# Reading an antibody interface on an XRE family regulator

Our target was a DNA-binding transcriptional regulator of the XRE family, from Bacillota, or possibly one domain of it.

Target sequence: MVRNLKPQEVFAQRLKELREENQLTQEQLADQISTSKQVISRYEKNQREPGINIVAKIADFFQVSIDYLAGKINHK

The binder was an antibody Fv, with a heavy chain (HC) and a light chain (LC).

Starting design: VH: EVQLVESGAEVKKPGSSVKVSCKASGYTFTDYAMHWVRQAPGQGLEWMGGIFLKYDRTYYAQKFQGRVTITADESTSTAYMELSSLRSEDTAVYYCARSLLTAIGAMAVWGQGTTVTVSS VL: QSALTQPASVSGSLGQSVTISCTGTSSDVRNLNLVSWYQQHPGKAPNLMIYEKKRASGVSNRFSGSKSGNTASLTISGLQAEDEADYYCSSLLNVNNIVFGGGTKLTVL

The predicted pose of the binder on its target:
């Protein structure tokens, strides 16, 4: 399933999974990376493509690779 | 009533290990992260790591990586912290602390603290 | 990693207000997020007072939290003798790194 999804689709799924695994609200995550709750919601609904700087901030916060977030690997 | 009860005080020799337990009651043990925080005499609070069984996650502060092992036993609702290669600067009170449900970094319930003394 | 800086001590008179600051001190802490505040009386475990800008359950509305950029603040109004304690801020810098400030001793005059 994940191997056939576009990077944006994988990012949406993995962002939501990581946020929930760490018991963060969308508002809390948005504050962490200096964006809005609405932007996080759109990322998680696959309604907005994140820029590379945002992907890097998210990877650093969750301590995962950009490759994981983009679907190039399946394990953290 | 939510409670965290820690094991009793310990006196240890340098180079040995200590394992502190934290028995939780009054809530669903796996739904919350459990943190370990220490405080040396007259000093501030220092986060060591934590465990969150719901997602099979264990967290370690970089400073303690390789010396600390954090585990938990769901069947007894007990978390454990083991610190190895003890030195005199490890003399401290060791707290377990449970997170809030929606704020993993906010430690809402604390154990009474376990004093560990490492005699040089 | 990054340290959080608090003043070592703060004092205020009964009935007055006092503010305790918590500031990120490195390039890695440009915006403090997920900040919590703890009160600790001598010989006791810490007690959660504020997380983000919300009061923990049972905490008086005399306690409030605010944040601007890399500085968070705890404000205590209507100071009472029981407010005399050590206060610590904390921040979740990433999922593997929670840091505490060095603590502030509040003296009530």
């Amino acid at each position: 399933m994940v191997r056939n999804l576009k990077p944006q689709e994988v990012f949406a799924q993995r962002l939501k999974e990581l946020r929930e695994e760490n018991q963060l609200t969308q508002e809390q995550l948005a504050d962490q990376i200096s964006t809005s709750k609405q932007v996080i919601s759109r990322y998680e609904k696959n309604q907005r493509e994140p820029g590379i700087n945002i992907v890097a901030k998210i990877a650093d916060f969750f301590q995962v690779s950009i490759d994981y977030l983009a679907g190039k690997i399946n394990h953290k | 009533e939510v409670q965290l009860v820690e094991s009793g005080a310990e006196v240890k020799k340098p180079g040995s290990s200590v394992k502190v337990s934290c028995k939780a009651s009054g809530y669903t043990f796996t739904d919350y992260a459990m943190h370990w925080v220490r405080q040396a005499p007259g000093q501030g609070l220092e986060w060591m790591g934590g465990i969150f069984l719901k997602y099979d996650r264990t967290y370690y502060a970089q400073k303690f990586q390789g010396r600390v092992t954090i585990t938990a036993d769901e069947s007894t609702s007990t978390a454990y912290m083991e610190l190895s290669s003890l030195r005199s600067e490890d003399t401290a009170v060791y707290y377990c602390a449970r997170s809030l449900l929606t704020a993993i970094g906010a430690m809402a319930v604390w154990g009474q603290g376990t004093t560990v003394t490492v005699s040089s | 990693q990054s340290a959080l800086t608090q003043p070592a001590s703060v004092s205020g008179s009964l009935g007055q207000s006092v503010t305790i600051s918590c500031t990120g001190t490195s390039s890695d802490v440009r915006n403090l997020n997920l900040v919590s505040w703890y009160q600790q009386h001598p010989g006791k475990a810490p007690n959660l007072m504020i997380y983000e800008k919300k009061r923990a359950s049972g905490v008086s509305n005399r306690f409030s939290g605010s944040k601007s950029g890399n500085t968070a603040s705890l404000t205590i109004s209507g100071l009472q003798a029981e407010d005399e304690a050590d206060y610590y801020c904390s921040s979740l810098l990433n999922v593997n790194n929670i840091v505490f400030g060095g603590g502030t001793k509040l003296t009530v005059l």

Numbering runs sequentially along each chain, and residues without a chain label belong to the target. The site took in helical residues Glu20 to Asn22, loop residues Gln23 and Leu24, and helical Gln28, Asp31 and Gln32. It also included helical Asp60 to Phe62, with Gln63 and Lys76 in loops.

Every structure and binding effect here was a computer prediction, and none was measured. Each mutant was made from the running best and compared with it.

## 1. LC E52N

Let's begin with LC E52N, which ranked about level with the start. The glutamate had sat near Asp31, a like charge, whereas the neutral asparagine only brushed Gln28. You might expect relief from repulsion to help, but perhaps that repulsion had cost little. The start remained the running best.

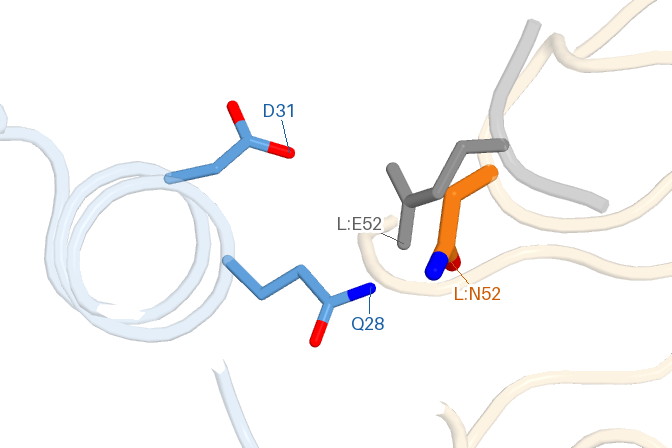
LC E52N is shown with the old side chain in gray, the new one in orange, and target Gln28 and Asp31 in blue. Each close-up shows one of several predicted models, with close polar atoms joined by dashes; the text follows the consensus of the predictions, so the two can differ.

## 2. HC F52Y / LC L93H

The pair HC F52Y / LC L93H ranked far lower and was dropped. HC Phe52 had rested against Gln23, and the backbone of LC Leu93 had hydrogen-bonded to Gln32. The mutant could not be placed reliably on the target, so there were no new contacts to interpret, and neither substitution could be singled out.

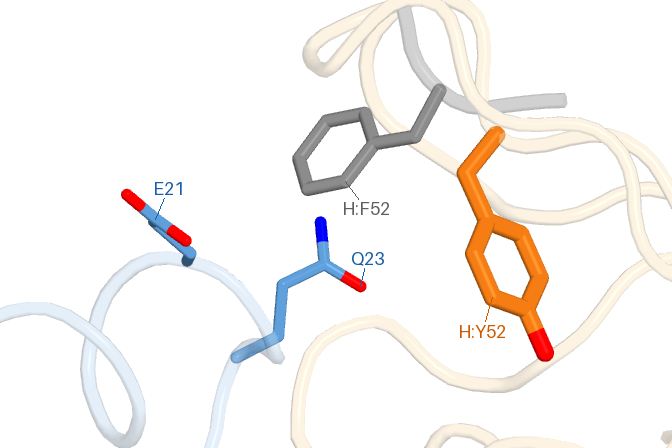
HC F52Y appears with target Glu21 and Gln23.

## 3. HC L101E

HC L101E left the ranking essentially unchanged and was not kept. Leucine and glutamate both hydrogen-bonded to Gln23 through the backbone. That probably explains why this CDR-H3 position tolerated a charge in place of a hydrophobic side chain.

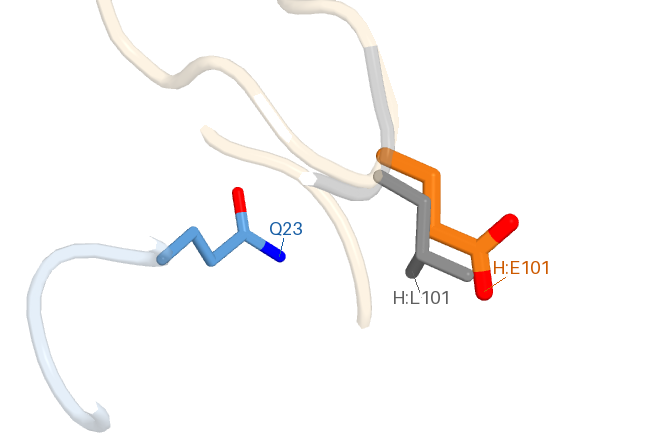
HC L101E is drawn with target Gln23.

## 4. HC G105H

With HC G105H, the design ranked far higher and became the running best. The glycine in CDR-H3 had made no steady target contact. The histidine just grazed Gln28, while LC Leu34 gained packing against Phe61. So light a touch hardly explains so large an effect. Possibly the larger residue filled space or restrained a flexible loop, helping its neighbours settle.

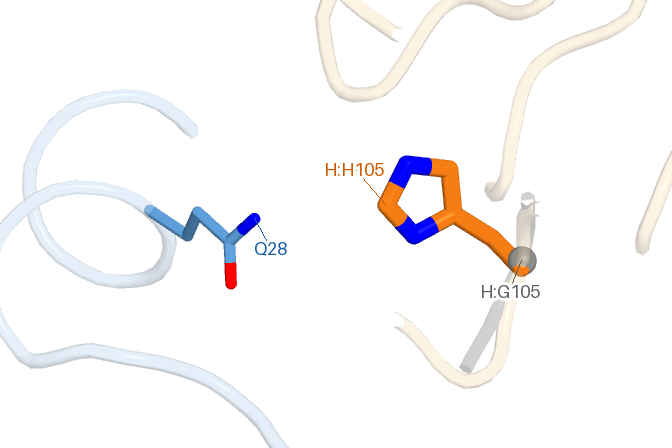
This view shows HC G105H and target Gln28.

## 5. HC T102N

Next came HC T102N, which ranked about the same, so threonine stayed. Both small polar residues lightly touched Gln23 and Gln28. HC Ile104 lost its packing against Gln23, at no evident net cost.

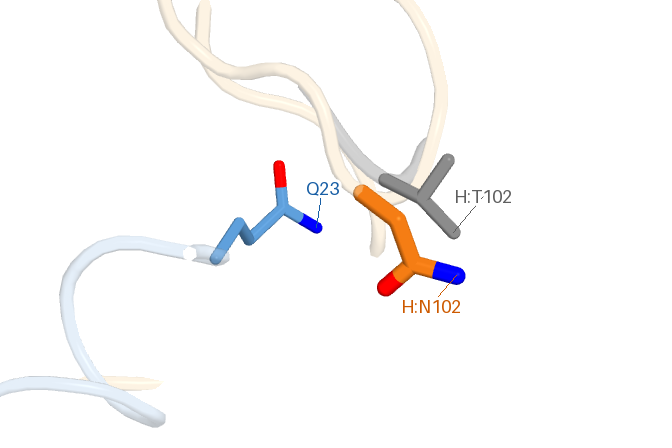
HC T102N is shown with target Gln23.

## 6. HC L100T/T102Q

HC L100T/T102Q ranked higher, and both substitutions were carried forward. HC Leu100 had brushed Gln23, but threonine made no steady contact. HC Gln102 still skimmed Gln23, though no longer Gln28, and LC Leu34 lost its packing against Phe61. These contacts did not explain the gain. Replacing a little-used hydrophobic side chain with a polar one may have helped, but neither substitution was tested alone.

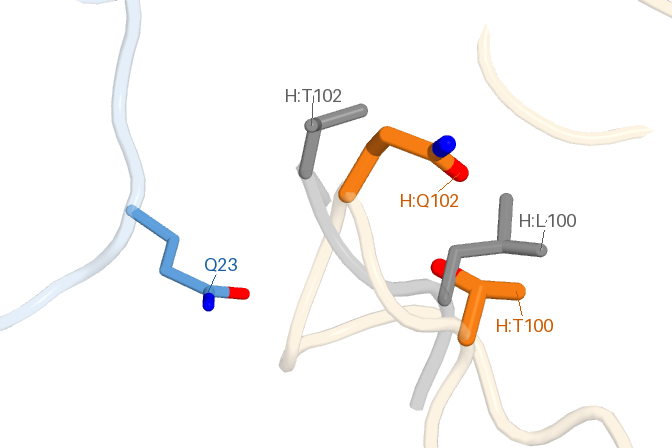
HC L100T/T102Q appears with target Gln23.

## 7. LC N94V/V95T

Over in CDR-L3, LC N94V/V95T ranked far lower and was discarded. LC Asn94 had lain against Phe61 and Gln63. LC Val95 had nestled among Asn22, Phe61, Phe62 and Gln63, with a backbone-to-backbone hydrogen bond to Phe61. The mutant yielded no trustworthy binding arrangement. Threonine resembles valine in shape, but its hydroxyl may have suited those aromatic neighbours poorly. Losing the asparagine could also have been responsible.

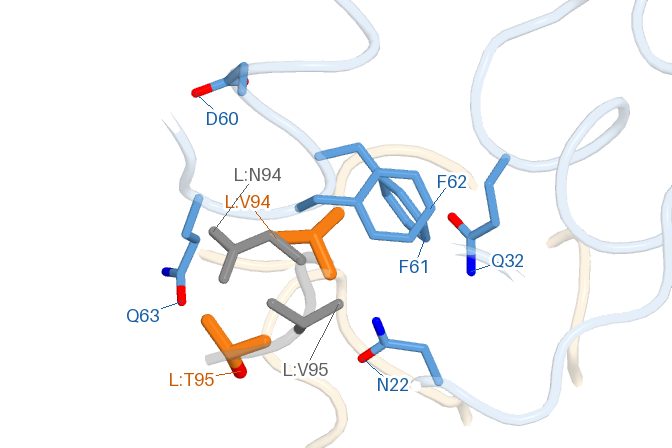
LC N94V/V95T is drawn with target Asn22, Gln32, Asp60, Phe61, Phe62 and Gln63.

## 8. HC F52V

HC F52V ranked far lower than the running best, so phenylalanine stayed. Where the ring had pressed against Gln23, valine scarcely reached it, and HC Leu101 lost its backbone hydrogen bond to that residue. New hydrogen bonds, from the HC Asp31 backbone to Gln23 and from HC Tyr55 to the Glu20 backbone, did not compensate. A broad ring face probably supported the glutamine better. Remember, though, that tyrosine had also appeared in a far lower mutant, so we could not assume any ring would do.

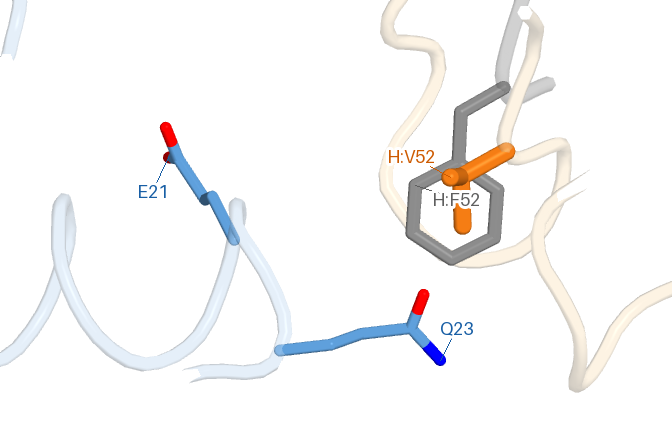
Here HC F52V is seen with target Glu21 and Gln23.

## 9. LC N94S

The single substitution LC N94S ranked lower and was set aside. Asparagine had packed against both Phe61 and Gln63, while serine retained only Phe61. Both side chains are polar, so the likely difference was reach.

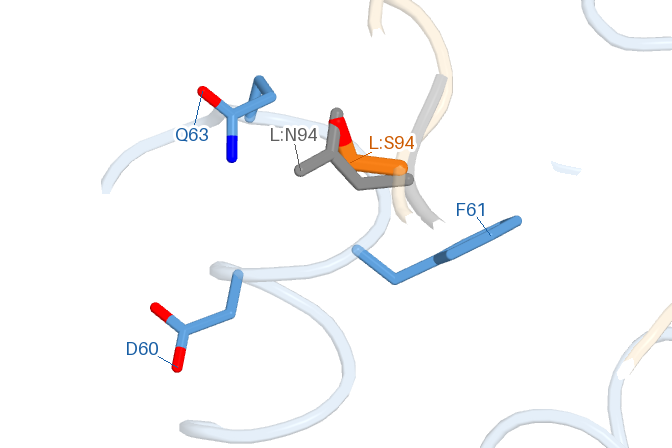
LC N94S appears with target Asp60, Phe61 and Gln63.

## 10. HC A103S

Back in CDR-H3, HC A103S ranked higher and joined the running best. Alanine and serine each made only glancing contact with Gln23, so the contacts offered no explanation. The added hydroxyl may have suited the polar surroundings or influenced the loop's shape.

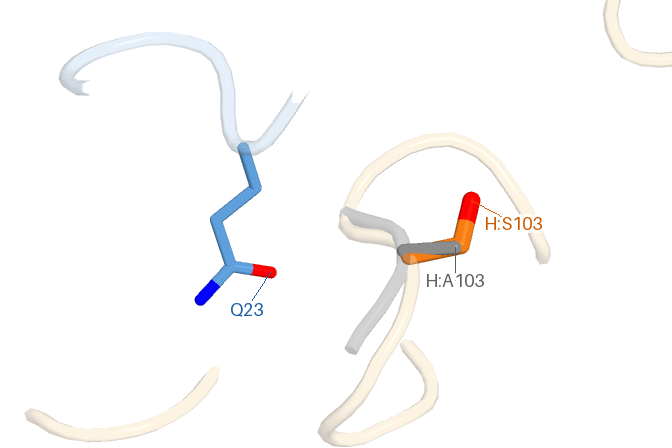
This view shows HC A103S and target Gln23.

## 11. LC L92I

LC L92I ranked roughly level and was not adopted. Isoleucine preserved leucine's packing against Phe61. The position lost its backbone hydrogen bond to Gln32, while LC Leu34 gained contact with Leu24. Those changes may have offset each other, with either hydrophobic isomer serving the aromatic ring.

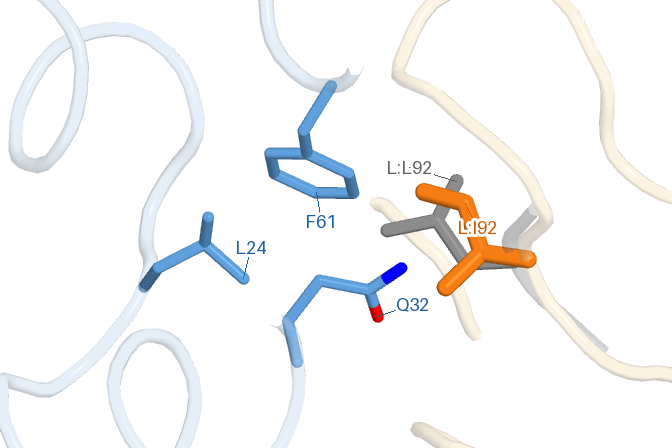
LC L92I is drawn with target Leu24, Gln32 and Phe61.

## 12. HC Y59R

The mutant HC Y59R ranked lower, leaving the running best unchanged. This CDR-H2 tyrosine had both hydrogen-bonded to Asn22 and packed against it, whereas arginine merely brushed Asn22 and Phe62. Elsewhere, HC Tyr55 lost its packing with Glu20, HC His105 its packing with Leu24, and LC Leu92 its backbone bond to Gln32, although LC Leu34 picked up Leu24. A flexible, charged chain was apparently a poor stand-in for a rigid ring with a polar tip.

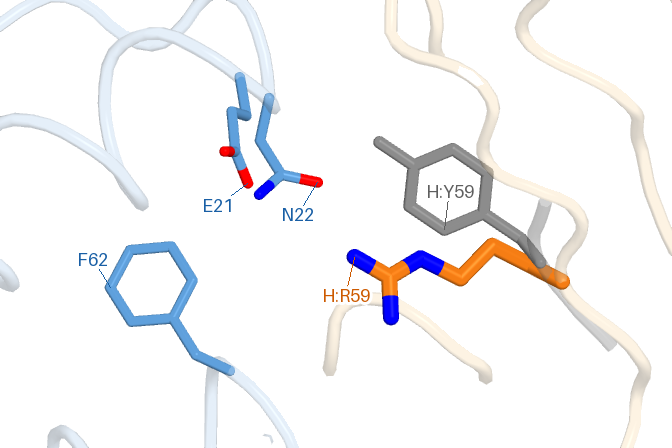
HC Y59R is shown with target Glu21, Asn22 and Phe62.

## 13. HC Y59K / LC N96S

Together, HC Y59K / LC N96S ranked far lower, and neither was kept. Lysine, like arginine, reduced the tyrosine's bond and packing with Asn22 to a faint touch. Serine hardly reached Gln63, against which LC Asn96 had rested, and HC His105 lost its packing with Leu24. Loosening contacts on both chains plausibly added up, though their shares were unresolved.

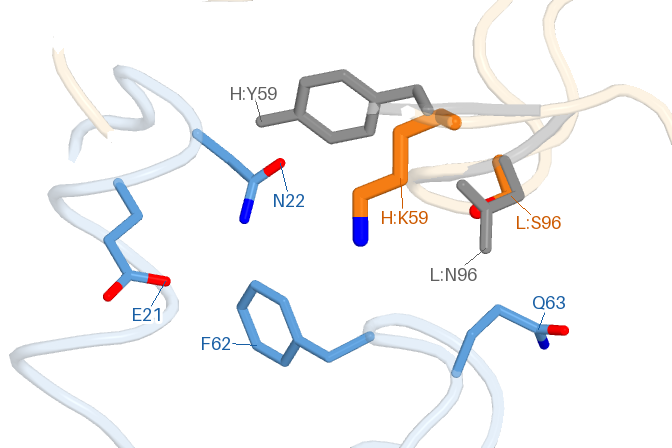
HC Y59K / LC N96S appears with target Glu21, Asn22, Phe62 and Gln63.

## 14. HC Q102G/S103A

HC Q102G/S103A ranked lower and was not carried forward. Both positions skimmed Gln23 before and after. Yet packing disappeared between HC Tyr59 and Asn22, HC Ile104 and Gln23, and HC His105 and Leu24. Restoring alanine undid a favorable substitution, and glycine may have slackened the loop, so either could have contributed.

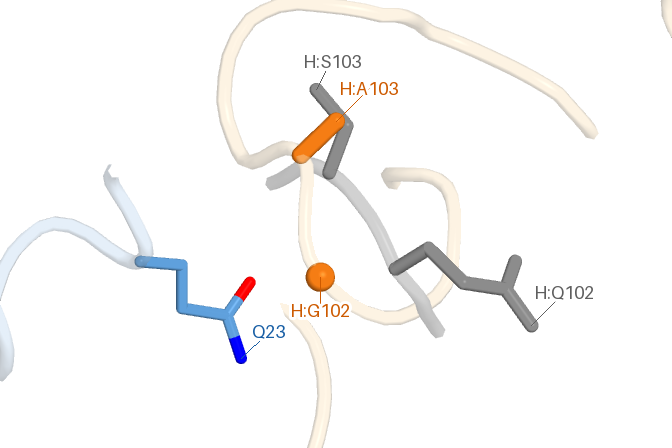
HC Q102G/S103A is drawn with target Gln23.

## 15. HC A106G / LC N96R

For HC A106G / LC N96R, the ranking was far lower, and the running best stood. Neither residue at HC position 106 made steady target contact, and LC Arg96 lay against Gln63 as asparagine had. HC Tyr59 lost its packing against Asn22, which hardly accounted for so large a fall. Extra loop flexibility or the bulky new charge might have mattered.

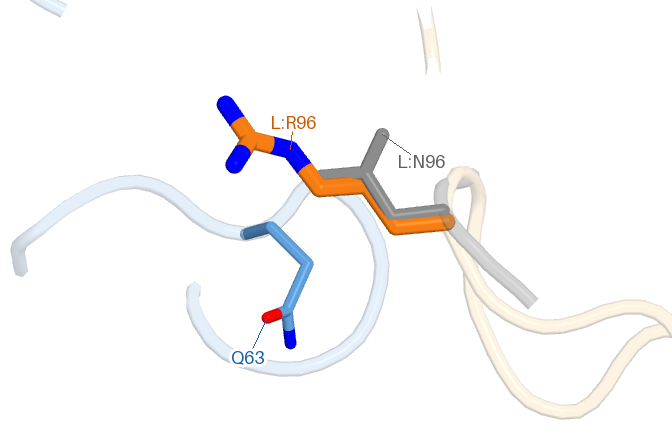
Here LC N96R is seen with target Gln63.

## 16. LC R30W

In CDR-L1, LC R30W ranked far lower and was dropped. Arginine had made no steady target contact, tryptophan only grazed Gln32, and HC Tyr59 again lost its packing against Asn22. Perhaps the bulky ring shifted how the antibody sat while finding little to cover itself.

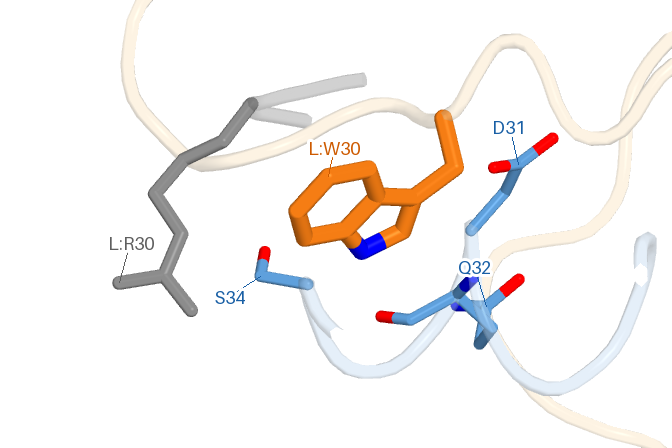
LC R30W is shown with target Asp31, Gln32 and Ser34, with the old binder laid onto the new pose.

## The overall best

The best design was mutant 10, which carried HC L100T/T102Q/A103S/G105H and ranked far higher than the start. Its interface was confidently predicted, and every retained substitution lay in CDR-H3.

Final design: VH: EVQLVESGAEVKKPGSSVKVSCKASGYTFTDYAMHWVRQAPGQGLEWMGGIFLKYDRTYYAQKFQGRVTITADESTSTAYMELSSLRSEDTAVYYCARSTLQSIHAMAVWGQGTTVTVSS VL: QSALTQPASVSGSLGQSVTISCTGTSSDVRNLNLVSWYQQHPGKAPNLMIYEKKRASGVSNRFSGSKSGNTASLTISGLQAEDEADYYCSSLLNVNNIVFGGGTKLTVL

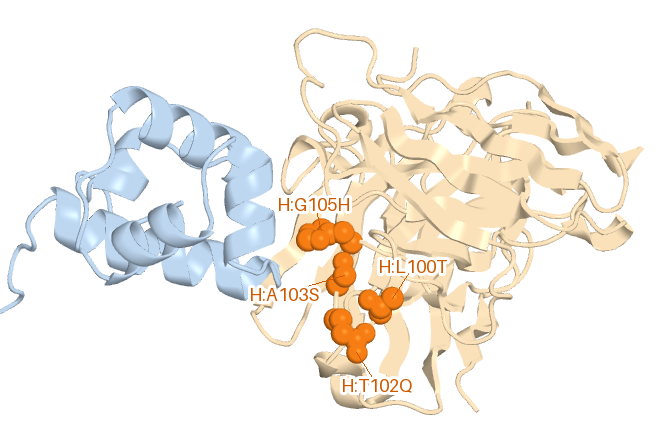
The whole final complex shows the target in pale blue, the binder in pale orange, and side chains that differ from the start as orange spheres.

## What this target wanted from a binder

So what should you take away? Along Glu20 to Gln23, the predictions favored aromatic residues in CDR-H2: HC Phe52 against Gln23, and HC Tyr59 both packing and hydrogen-bonding with Asn22. HC Tyr55 covered Glu20 and Glu21, and HC Arg57 formed a salt bridge with Glu21 despite lying near Lys76, though neither binder position was varied.

Around Phe61 and Gln63, the predictions favored preserving CDR-L3. That meant leucine or isoleucine at LC position 92, and LC Val95 flanked by LC Asn94 and LC Asn96. Of those last three, only LC Asn94 was tested alone. In CDR-L1, LC Asn33 and LC Leu34 rested against Gln32 and Gln28, respectively.

In CDR-H3, the predictions favored polar residues around HC Ile104, which lay against Asn22 and Gln23. These were HC His105, finally seated against Leu24, HC Ser103, and the pair HC Thr100 and HC Gln102.

The changes to avoid, by these predictions, were shrinking HC Phe52 or LC Asn94, replacing HC Tyr59 with a flexible positive side chain, and putting tryptophan at LC position 30. New glycines in CDR-H3 also deserved caution, although they were tried only alongside other substitutions.